The target is a BON domain-containing protein from a Planctomycetota bacterium, and the sequence used here may be a single domain of it. Its binding site is a largely helical surface with adjoining loops.

Target sequence: MENPSHLRHELENRIRTHTGRRIRDLAIELRPERVVLRGHTSTYYLKQLAQHGVREILPHVSLENAIIVEGQASLAG

The binder is an antibody Fv, with this starting sequence: VH: QVQLVQSGAEVKKPGASVKVSCKASGYTSTGALIHWVRQAPGQGLEWMGEILISSGSTNYNEKFNTRVTMTRDTSTSTVYMELSSLRSEDTAVYYCVLIYHDDDGPILNYWGQGTTVTVSS VL: DIQLTQSPSFLSASVGDRVTITCSASTSDGSLEWYQQKPGKAPKLLIYTASKLQSGVPSRFSGSGSGTEFTLTISSLQPEDFATYYCHQLPADSSTFGQGTKLEIK

Folding the sequences together gives this model.
Amino acid sequence: MENPSHLRHELENRIRTHTGRRIRDLAIELRPERVVLRGHTSTYYLKQLAQHGVREILPHVSLENAIIVEGQASLAG
Amino acid sequence: QVQLVQSGAEVKKPGASVKVSCKASGYTSTGALIHWVRQAPGQGLEWMGEILISSGSTNYNEKFNTRVTMTRDTSTSTVYMELSSLRSEDTAVYYCVLIYHDDDGPILNYWGQGTTVTVSS
Amino acid sequence: DIQLTQSPSFLSASVGDRVTITCSASTSDGSLEWYQQKPGKAPKLLIYTASKLQSGVPSRFSGSGSGTEFTLTISSLQPEDFATYYCHQLPADSSTFGQGTKLEIK
């Protein structure tokens, strides 16, 4: 495997570029069998953009998008 | 004022391809997603896929994955949807839809006027 | 595979009635939207994120629900509300519409 720290940094940069840095506490977990995205955002639109960022670098990876959309969570109260 | 203007109606034979254009204007976000949605006569809405204008990154409905191609031209703010190997079941109105919703702005959800594609022998 | 089931498929009602339409999703991971469509026109967004009213939409429209069960309510039906209504779920990796509910004048 190439340097995982470099891959994670490149993924973070791509996601931050697409989302206008609007994913709070963005974390990328590189597991042997999948990539896991974590963080908080206000819309599913921004969650979709984060996923596009990953696919541009890793087009076929198994991806678990675990970013929490708070606008929907805050309505539940 | 956001506007989505689509190309005109098309009549095609089975086995041909169709390419529909959608020119988007009046928006300022580089993160805009353009979705393509079709509606066969008397039927419901069917999502075909999406394209991120800024990068050209696409996500297709698996039903169309082998037959659909979405592209964009950033210099003209135009996206294209091409559907190949047409069948009579592909007769529908095809819509492009602009969606943009971030923390600081209003939701943008704008539909093009639709493009009728008729596939007949 | 994501499924979005609306109920009822057809609804007949009178002006002034309170109308409810339900939408049941096979997954809880996605934004839920409601659209109105009149014949020959593109759909119009009414409700986003399950319950937020789109700008310019009358307050007689409301959305509720969470997880996999959602409702659209029209508190007092007006003549211009006779249309077909669709729910739409927008997960990060796909998009699905319900089959539609046609609301007709009684």

Binder residues carry the prefix H: (heavy chain) or L: (light chain) and are numbered sequentially along each chain, while unprefixed residues belong to the target. All structures and binding effects described here come from computation, with no experimental measurement.

In the starting model, CDR-H1 and CDR-H2 meet the helix that bears Tyr45, Gln48, Leu49, His52 and Glu56. CDR-H3 reaches Arg22, Ser42, Thr43 and Tyr45, and the light chain faces Tyr44, Lys47 and Gln48. Each step mutates the running best, initially the starting design, and is compared with it.

Step 1 is L:T49I in CDR-L2, where threonine only grazes Leu75. The mutation is predicted to diminish binding and is dropped. Isoleucine rests against Gln72, so a larger nonpolar group may be a poor match for this polar loop residue.

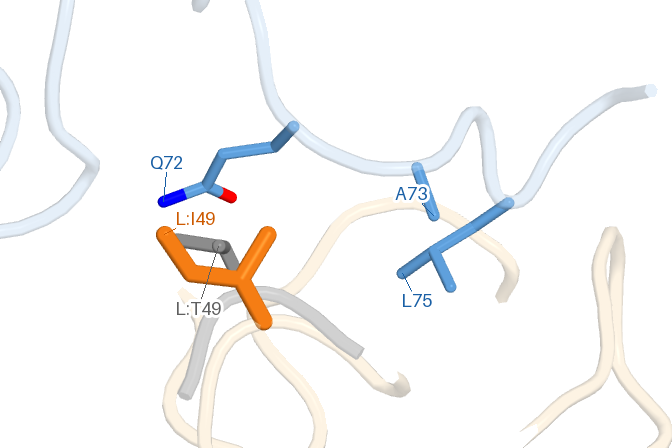
L:T49I beside Gln72, Ala73 and Leu75, with the old side chain in gray, the new one in orange and the target's residues in blue. In every panel, a dashed line is a polar contact in that particular model; the text counts only contacts that most of the models share.

Step 2, L:P91S, replaces a CDR-L3 proline that lightly touches Gln48. The result is a predicted gain, and the variant becomes the running best. Serine makes only faint contact with Tyr44 and Gln48, which does little to explain the gain. Removing the proline ring may let the loop settle more comfortably.

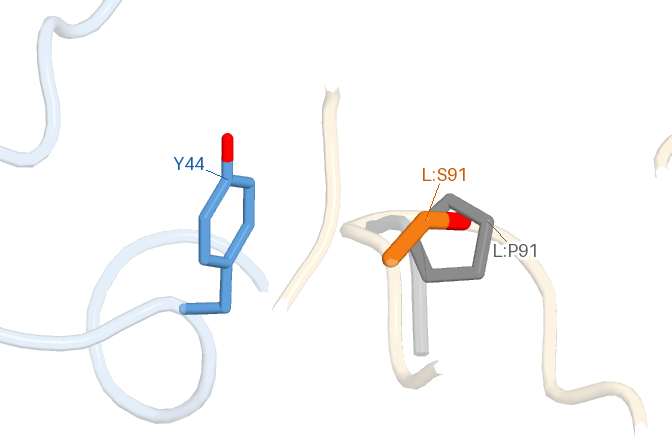
L:P91S with Tyr44.

Step 3 changes the next residue with L:A92V, at an alanine that lies against Lys47. This variant is predicted to bind more tightly and is carried forward. Valine touches Tyr44 and Gln51 as well as Lys47, suggesting that its branched side chain fills space that alanine leaves open. Elsewhere, L:Asp93 gains a hydrogen bond to Gln51, H:Ile99 takes over from H:Tyr100 against Tyr45, and L:Asp29 loses its salt bridge with Lys47.

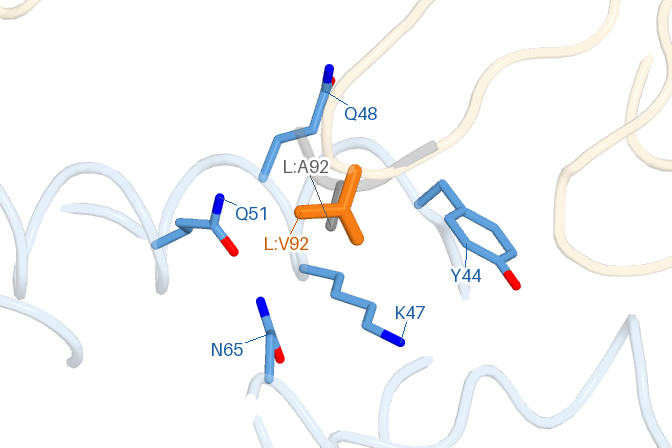
L:A92V among Tyr44, Lys47, Gln48, Gln51 and Asn65.

In step 4, H:I107G removes a CDR-H3 side chain that sits against Tyr45. It is predicted to be damaging and is not kept. Glycine has no lasting contact with the target, and a contact gained between H:Leu33 and Gln48 does not compensate. The likely costs are lost nonpolar cover for the tyrosine ring and a more flexible loop.

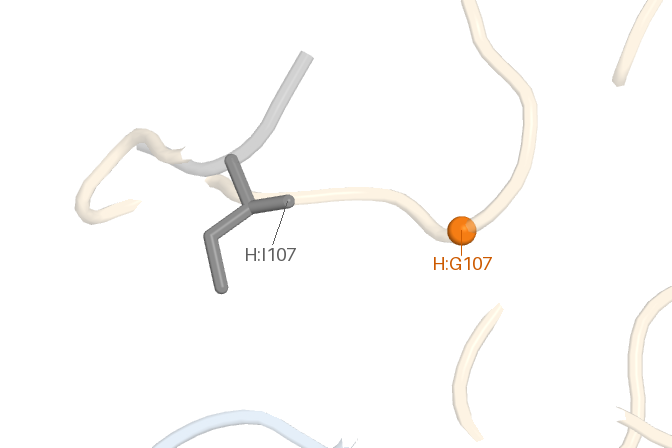
H:I107G, with the old binder laid onto the new pose and no target residue near enough to be drawn.

Step 5 tests H:Y100F, also in CDR-H3, where the tyrosine now just brushes Tyr45. The mutation is predicted to be tolerated but brings no advantage, so tyrosine stays. Phenylalanine makes the same slight contact, which suggests that the hydroxyl contributes little.

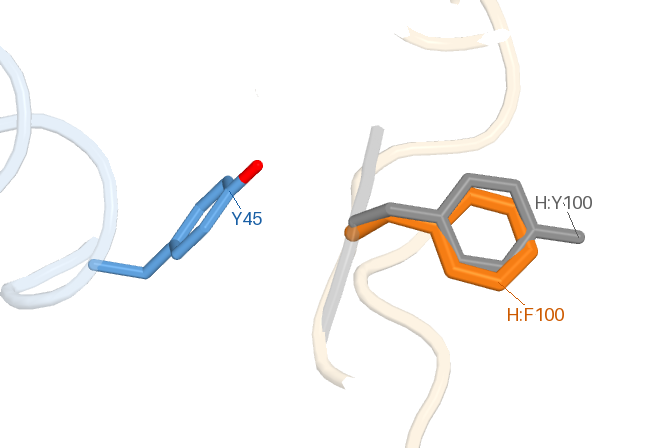
H:Y100F with Tyr45.

Step 6 returns to CDR-L2 with L:T49N, at a threonine now in marginal contact with Gly71 and Leu75. Predicted binding is essentially unchanged, and the running best stands. Asparagine skims Gln72. Taken with step 1, this hints that the position accommodates a modest polar side chain more readily than a hydrophobic one.

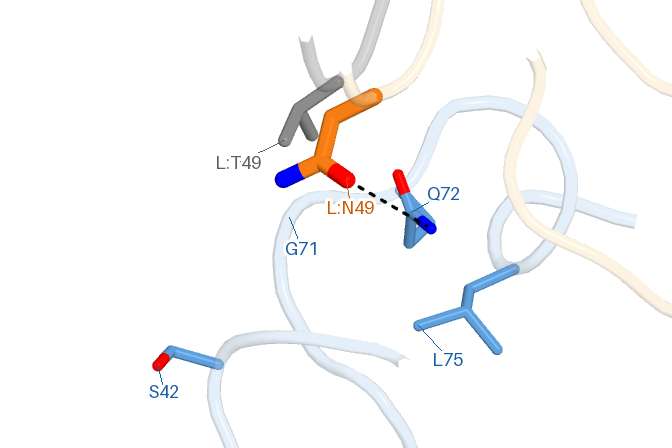
L:T49N near Ser42, Gly71, Gln72 and Leu75.

Step 7 is H:S57Y in CDR-H2, where serine forms a hydrogen bond with His52 and nestles against both His52 and Glu56. A large loss is predicted, and the mutation is rejected. The variant cannot be placed reliably on the target, so its contacts are unknown. An aromatic ring is plausibly too big for a spot where serine already meets the helix.

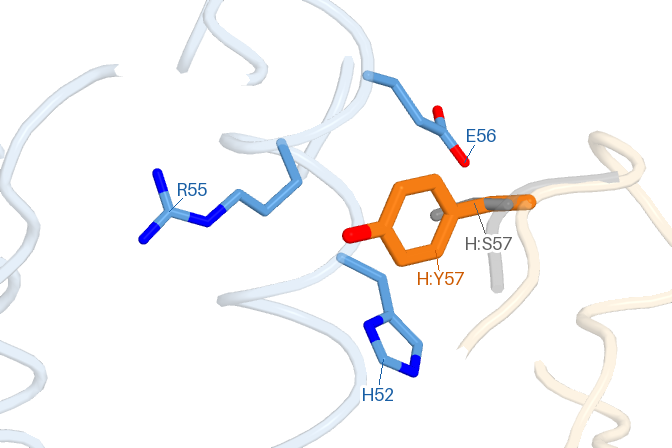
H:S57Y with His52, Arg55 and Glu56.

Step 8, H:L33D, alters the CDR-H1 leucine that lies against Tyr45 and Leu49. It is predicted to diminish binding severely and is discarded. The modelled binding arrangement is too uncertain to read. A carboxylate in this hydrophobic patch would probably have to shed water without finding a compensating charge.

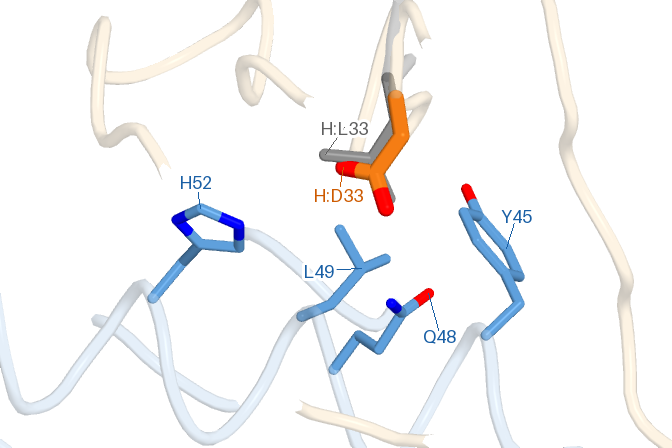
H:L33D, with the variant laid onto the earlier design's pose beside Tyr45, Gln48, Leu49 and His52.

Step 9 makes L:L90M at a CDR-L3 leucine in contact with Gln48. The exchange is predicted to be neutral, and leucine is retained. Methionine touches the same residue, so either of these similarly sized nonpolar side chains appears to serve.

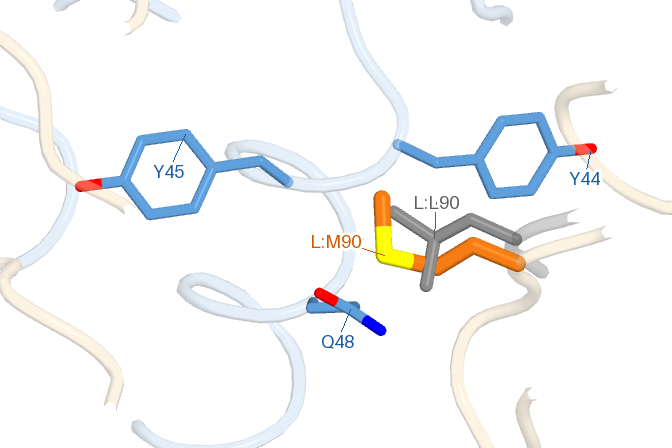
L:L90M with Tyr44, Tyr45 and Gln48.

In step 10, H:S55R replaces a CDR-H2 serine that touches Glu56 and forms a hydrogen bond with it. The variant is predicted to bind more weakly and is set aside. Arginine makes a salt bridge with Glu56 and leans on His18, while H:Ser57 gains a hydrogen bond to Glu56. However, the new positive charge also comes close to Arg14. That repulsion, with the cost of ordering a long side chain, may outweigh the added contacts.

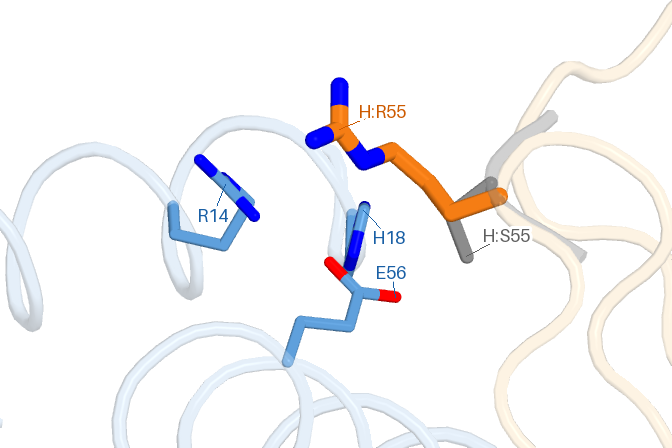
H:S55R with Arg14, His18 and Glu56.

Step 11 is H:G105A, at a CDR-H3 glycine whose backbone is hydrogen-bonded to Arg22. It is predicted to be tolerated, with no net benefit, and is not adopted. Alanine makes no persistent contact, but H:Asp104 forms a salt bridge with Arg22, H:Tyr100 meets Tyr45 and H:Leu33 meets Gln48. The loop seems able to trade one way of holding Arg22 for another.

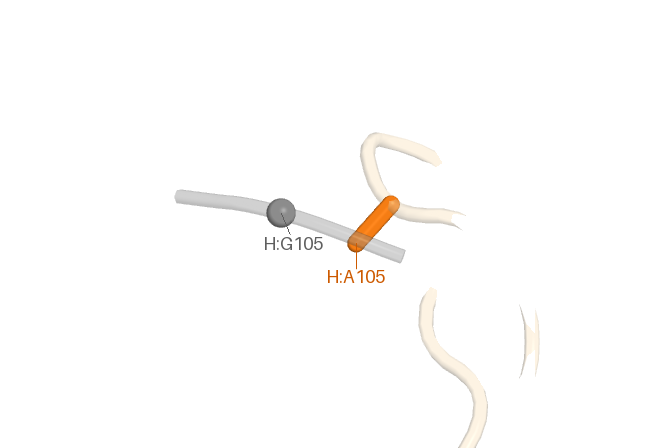
H:G105A, with the old binder laid onto the new pose and no target residue within drawing range.

Step 12 introduces L:D29V in CDR-L1, where aspartate forms a hydrogen bond with Tyr44. The mutation is predicted to be highly damaging, so aspartate remains. Valine does not hold contact with the target. The missing bond may contribute, but a loss this large could also reflect a change in loop shape or the removal of a negative charge near Lys47.

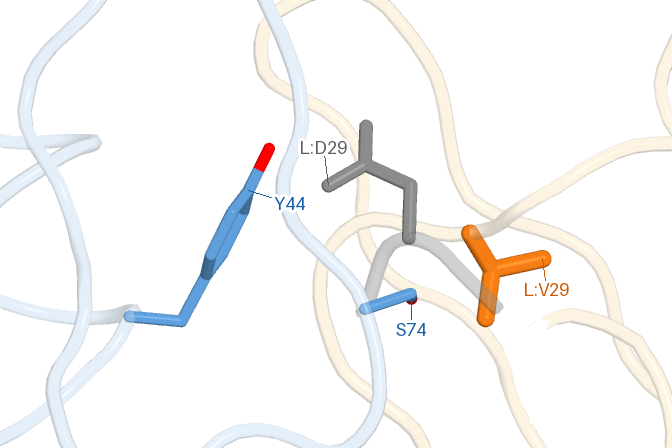
L:D29V with Tyr44 and Ser74.

Step 13, H:L33F, revisits the leucine that covers Tyr45 and Leu49. The outcome is a predicted loss, and leucine stays. Phenylalanine keeps those contacts and adds Gln48 and His52. Elsewhere H:Tyr100 regains Tyr45, and L:Asp29 gains a backbone hydrogen bond to Tyr44 and a salt bridge with Lys47. However, the contacts of H:Leu52 with His18, H:Ile99 with Tyr45 and L:Asp93 with Gln51 disappear. The ring probably shifts the whole fit, and together with step 8 this suggests that both hydrophobicity and size matter here.

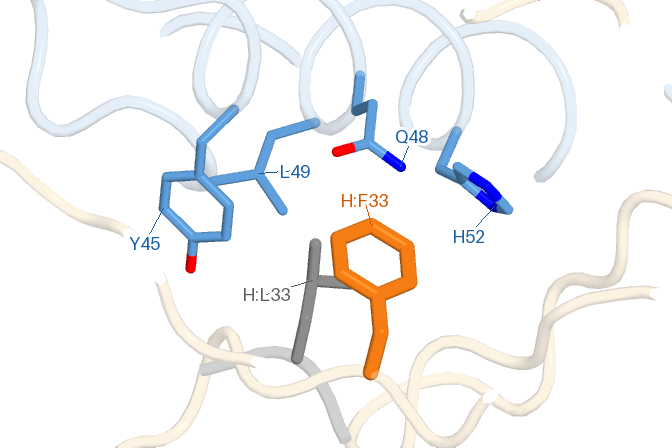
H:L33F among Tyr45, Gln48, Leu49 and His52.

Step 14 tries H:S57N at the serine that bonds to His52 and lies against both it and Glu56. It is predicted to diminish binding and is not retained. Asparagine preserves the hydrogen bond and the Glu56 contact but no longer fits closely against His52. Since tyrosine also fares poorly, the space seems best suited to a very small polar residue.

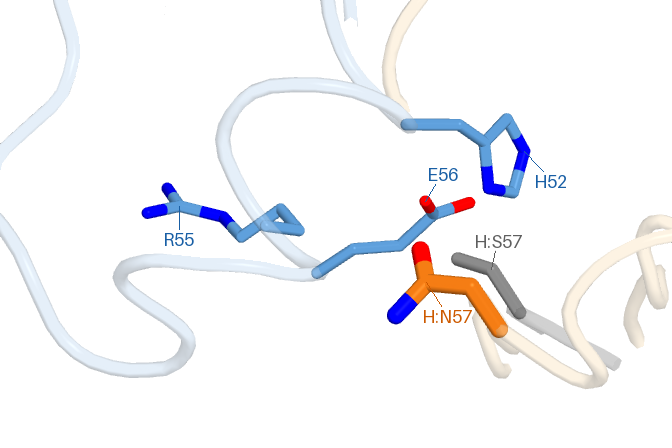
H:S57N with His52, Arg55 and Glu56.

Step 15 is H:N59H, at a CDR-H2 asparagine that scarcely reaches His52. No appreciable change in binding is predicted, and the running best is unaltered. Histidine is just as remote, consistent with a peripheral position.

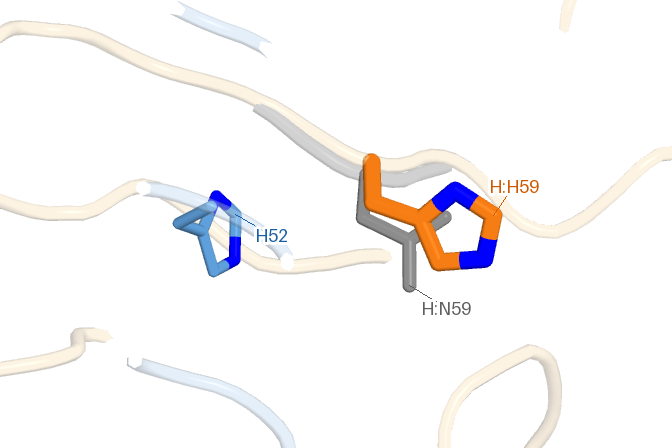
H:N59H with His52.

In step 16, L:S31F replaces a CDR-L1 serine that rests against Tyr44. The variant is predicted to bind more weakly and is dropped. Phenylalanine also lies against Tyr44, and H:Tyr100 picks up contact with Tyr45. These contacts do not account for the loss, though the ring may crowd the space beside Tyr44.

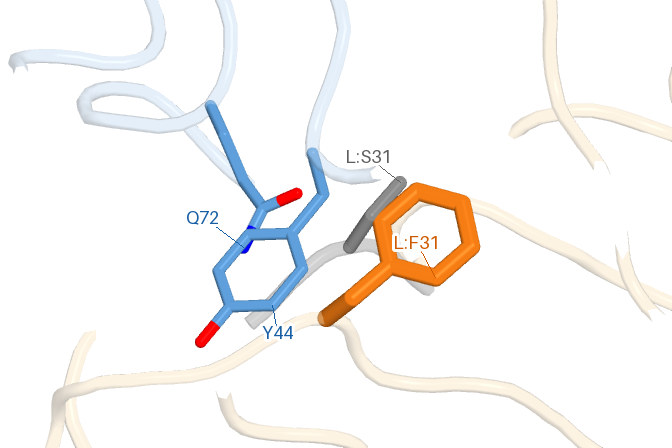
L:S31F with Tyr44 and Gln72.

Step 17, L:S31G, changes the same serine in contact with Tyr44. It is predicted to boost binding and gives a new running best. Glycine only skims Tyr44 and Gln72, and Tyr44 also loses its hydrogen bond with L:Asp29 and its contact with L:Val92. In exchange, L:Thr49 settles against Gln72, H:His101 against Arg22 and H:Leu33 against Gln48. Less bulk or more backbone freedom may let the Fv seat better, which fits the phenylalanine result. The gain also suggests that the L:Asp29 hydrogen bond alone does not explain step 12.

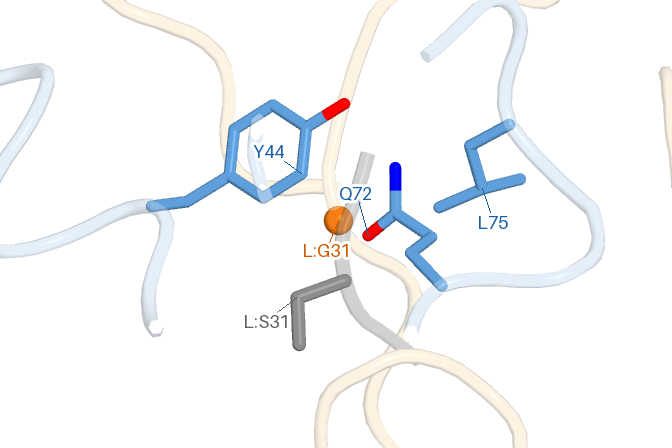
L:S31G with Tyr44, Gln72 and Leu75.

Step 18 is L:L32I, at the neighboring CDR-L1 leucine, which has no consistent contact with the target. The mutation is predicted to be neutral and is not kept. The isoleucine backbone forms a hydrogen bond with Gln72, apparently without net benefit.

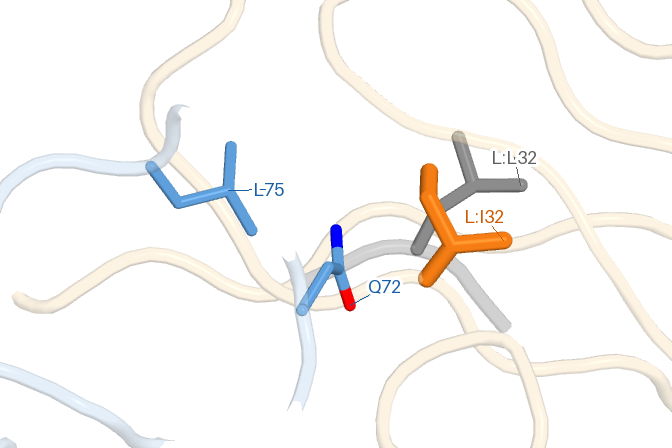
L:L32I with Gln72 and Leu75.

The best design overall is L:S31G + L:P91S + L:A92V, with the heavy chain unchanged. It is predicted to bind much more tightly than the starting design, although its modelled interface is only moderately certain.

Final sequence: VH: QVQLVQSGAEVKKPGASVKVSCKASGYTSTGALIHWVRQAPGQGLEWMGEILISSGSTNYNEKFNTRVTMTRDTSTSTVYMELSSLRSEDTAVYYCVLIYHDDDGPILNYWGQGTTVTVSS VL: DIQLTQSPSFLSASVGDRVTITCSASTSDGGLEWYQQKPGKAPKLLIYTASKLQSGVPSRFSGSGSGTEFTLTISSLQPEDFATYYCHQLSVDSSTFGQGTKLEIK

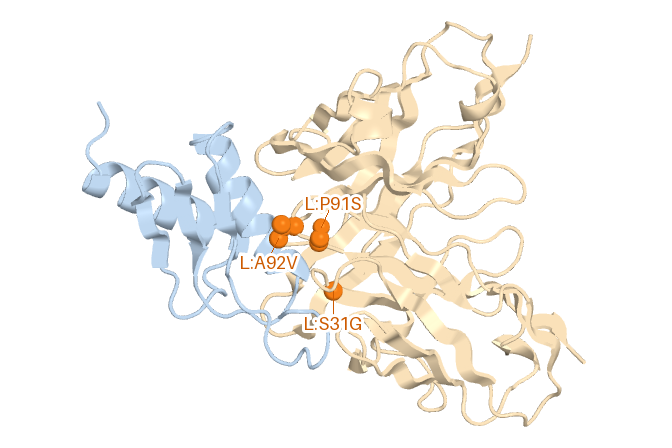
The whole final complex, with the target in pale blue, the binder in pale orange and the side chains that differ from the start as orange spheres.

The predictions favor a binder that covers the hydrophobic patch at Tyr45 and Leu49 with medium-sized aliphatic side chains. H:Leu33 and H:Ile107 are supported by mutation, while the roles of H:Leu52, H:Ile99 and H:His101 around this patch rest on modelled contacts alone. Along the polar part of the helix, serines are favored at H:55 and H:57 for hydrogen bonds to Glu56 and His52, beside the untested H:Glu50, which bonds to Gln48 and His52.

In the light chain, the predictions favor leucine or methionine at L:90 against Gln48, serine over proline at L:91, and valine at L:92 against Lys47 and Gln51. They also favor glycine at L:31, a modest polar residue at L:49, and keeping L:Asp29 despite its lack of a firm contact in the final model.

The changes to avoid, by these predictions, are a negative charge or an aromatic ring at H:33, larger side chains at H:57 or L:31, arginine at H:55 near Arg14, glycine at H:107, and branched nonpolar residues at L:29 or L:49. Fit appears to matter more than added contacts, since extra bulk helps at L:92 but is neutral or costly wherever else it is tried.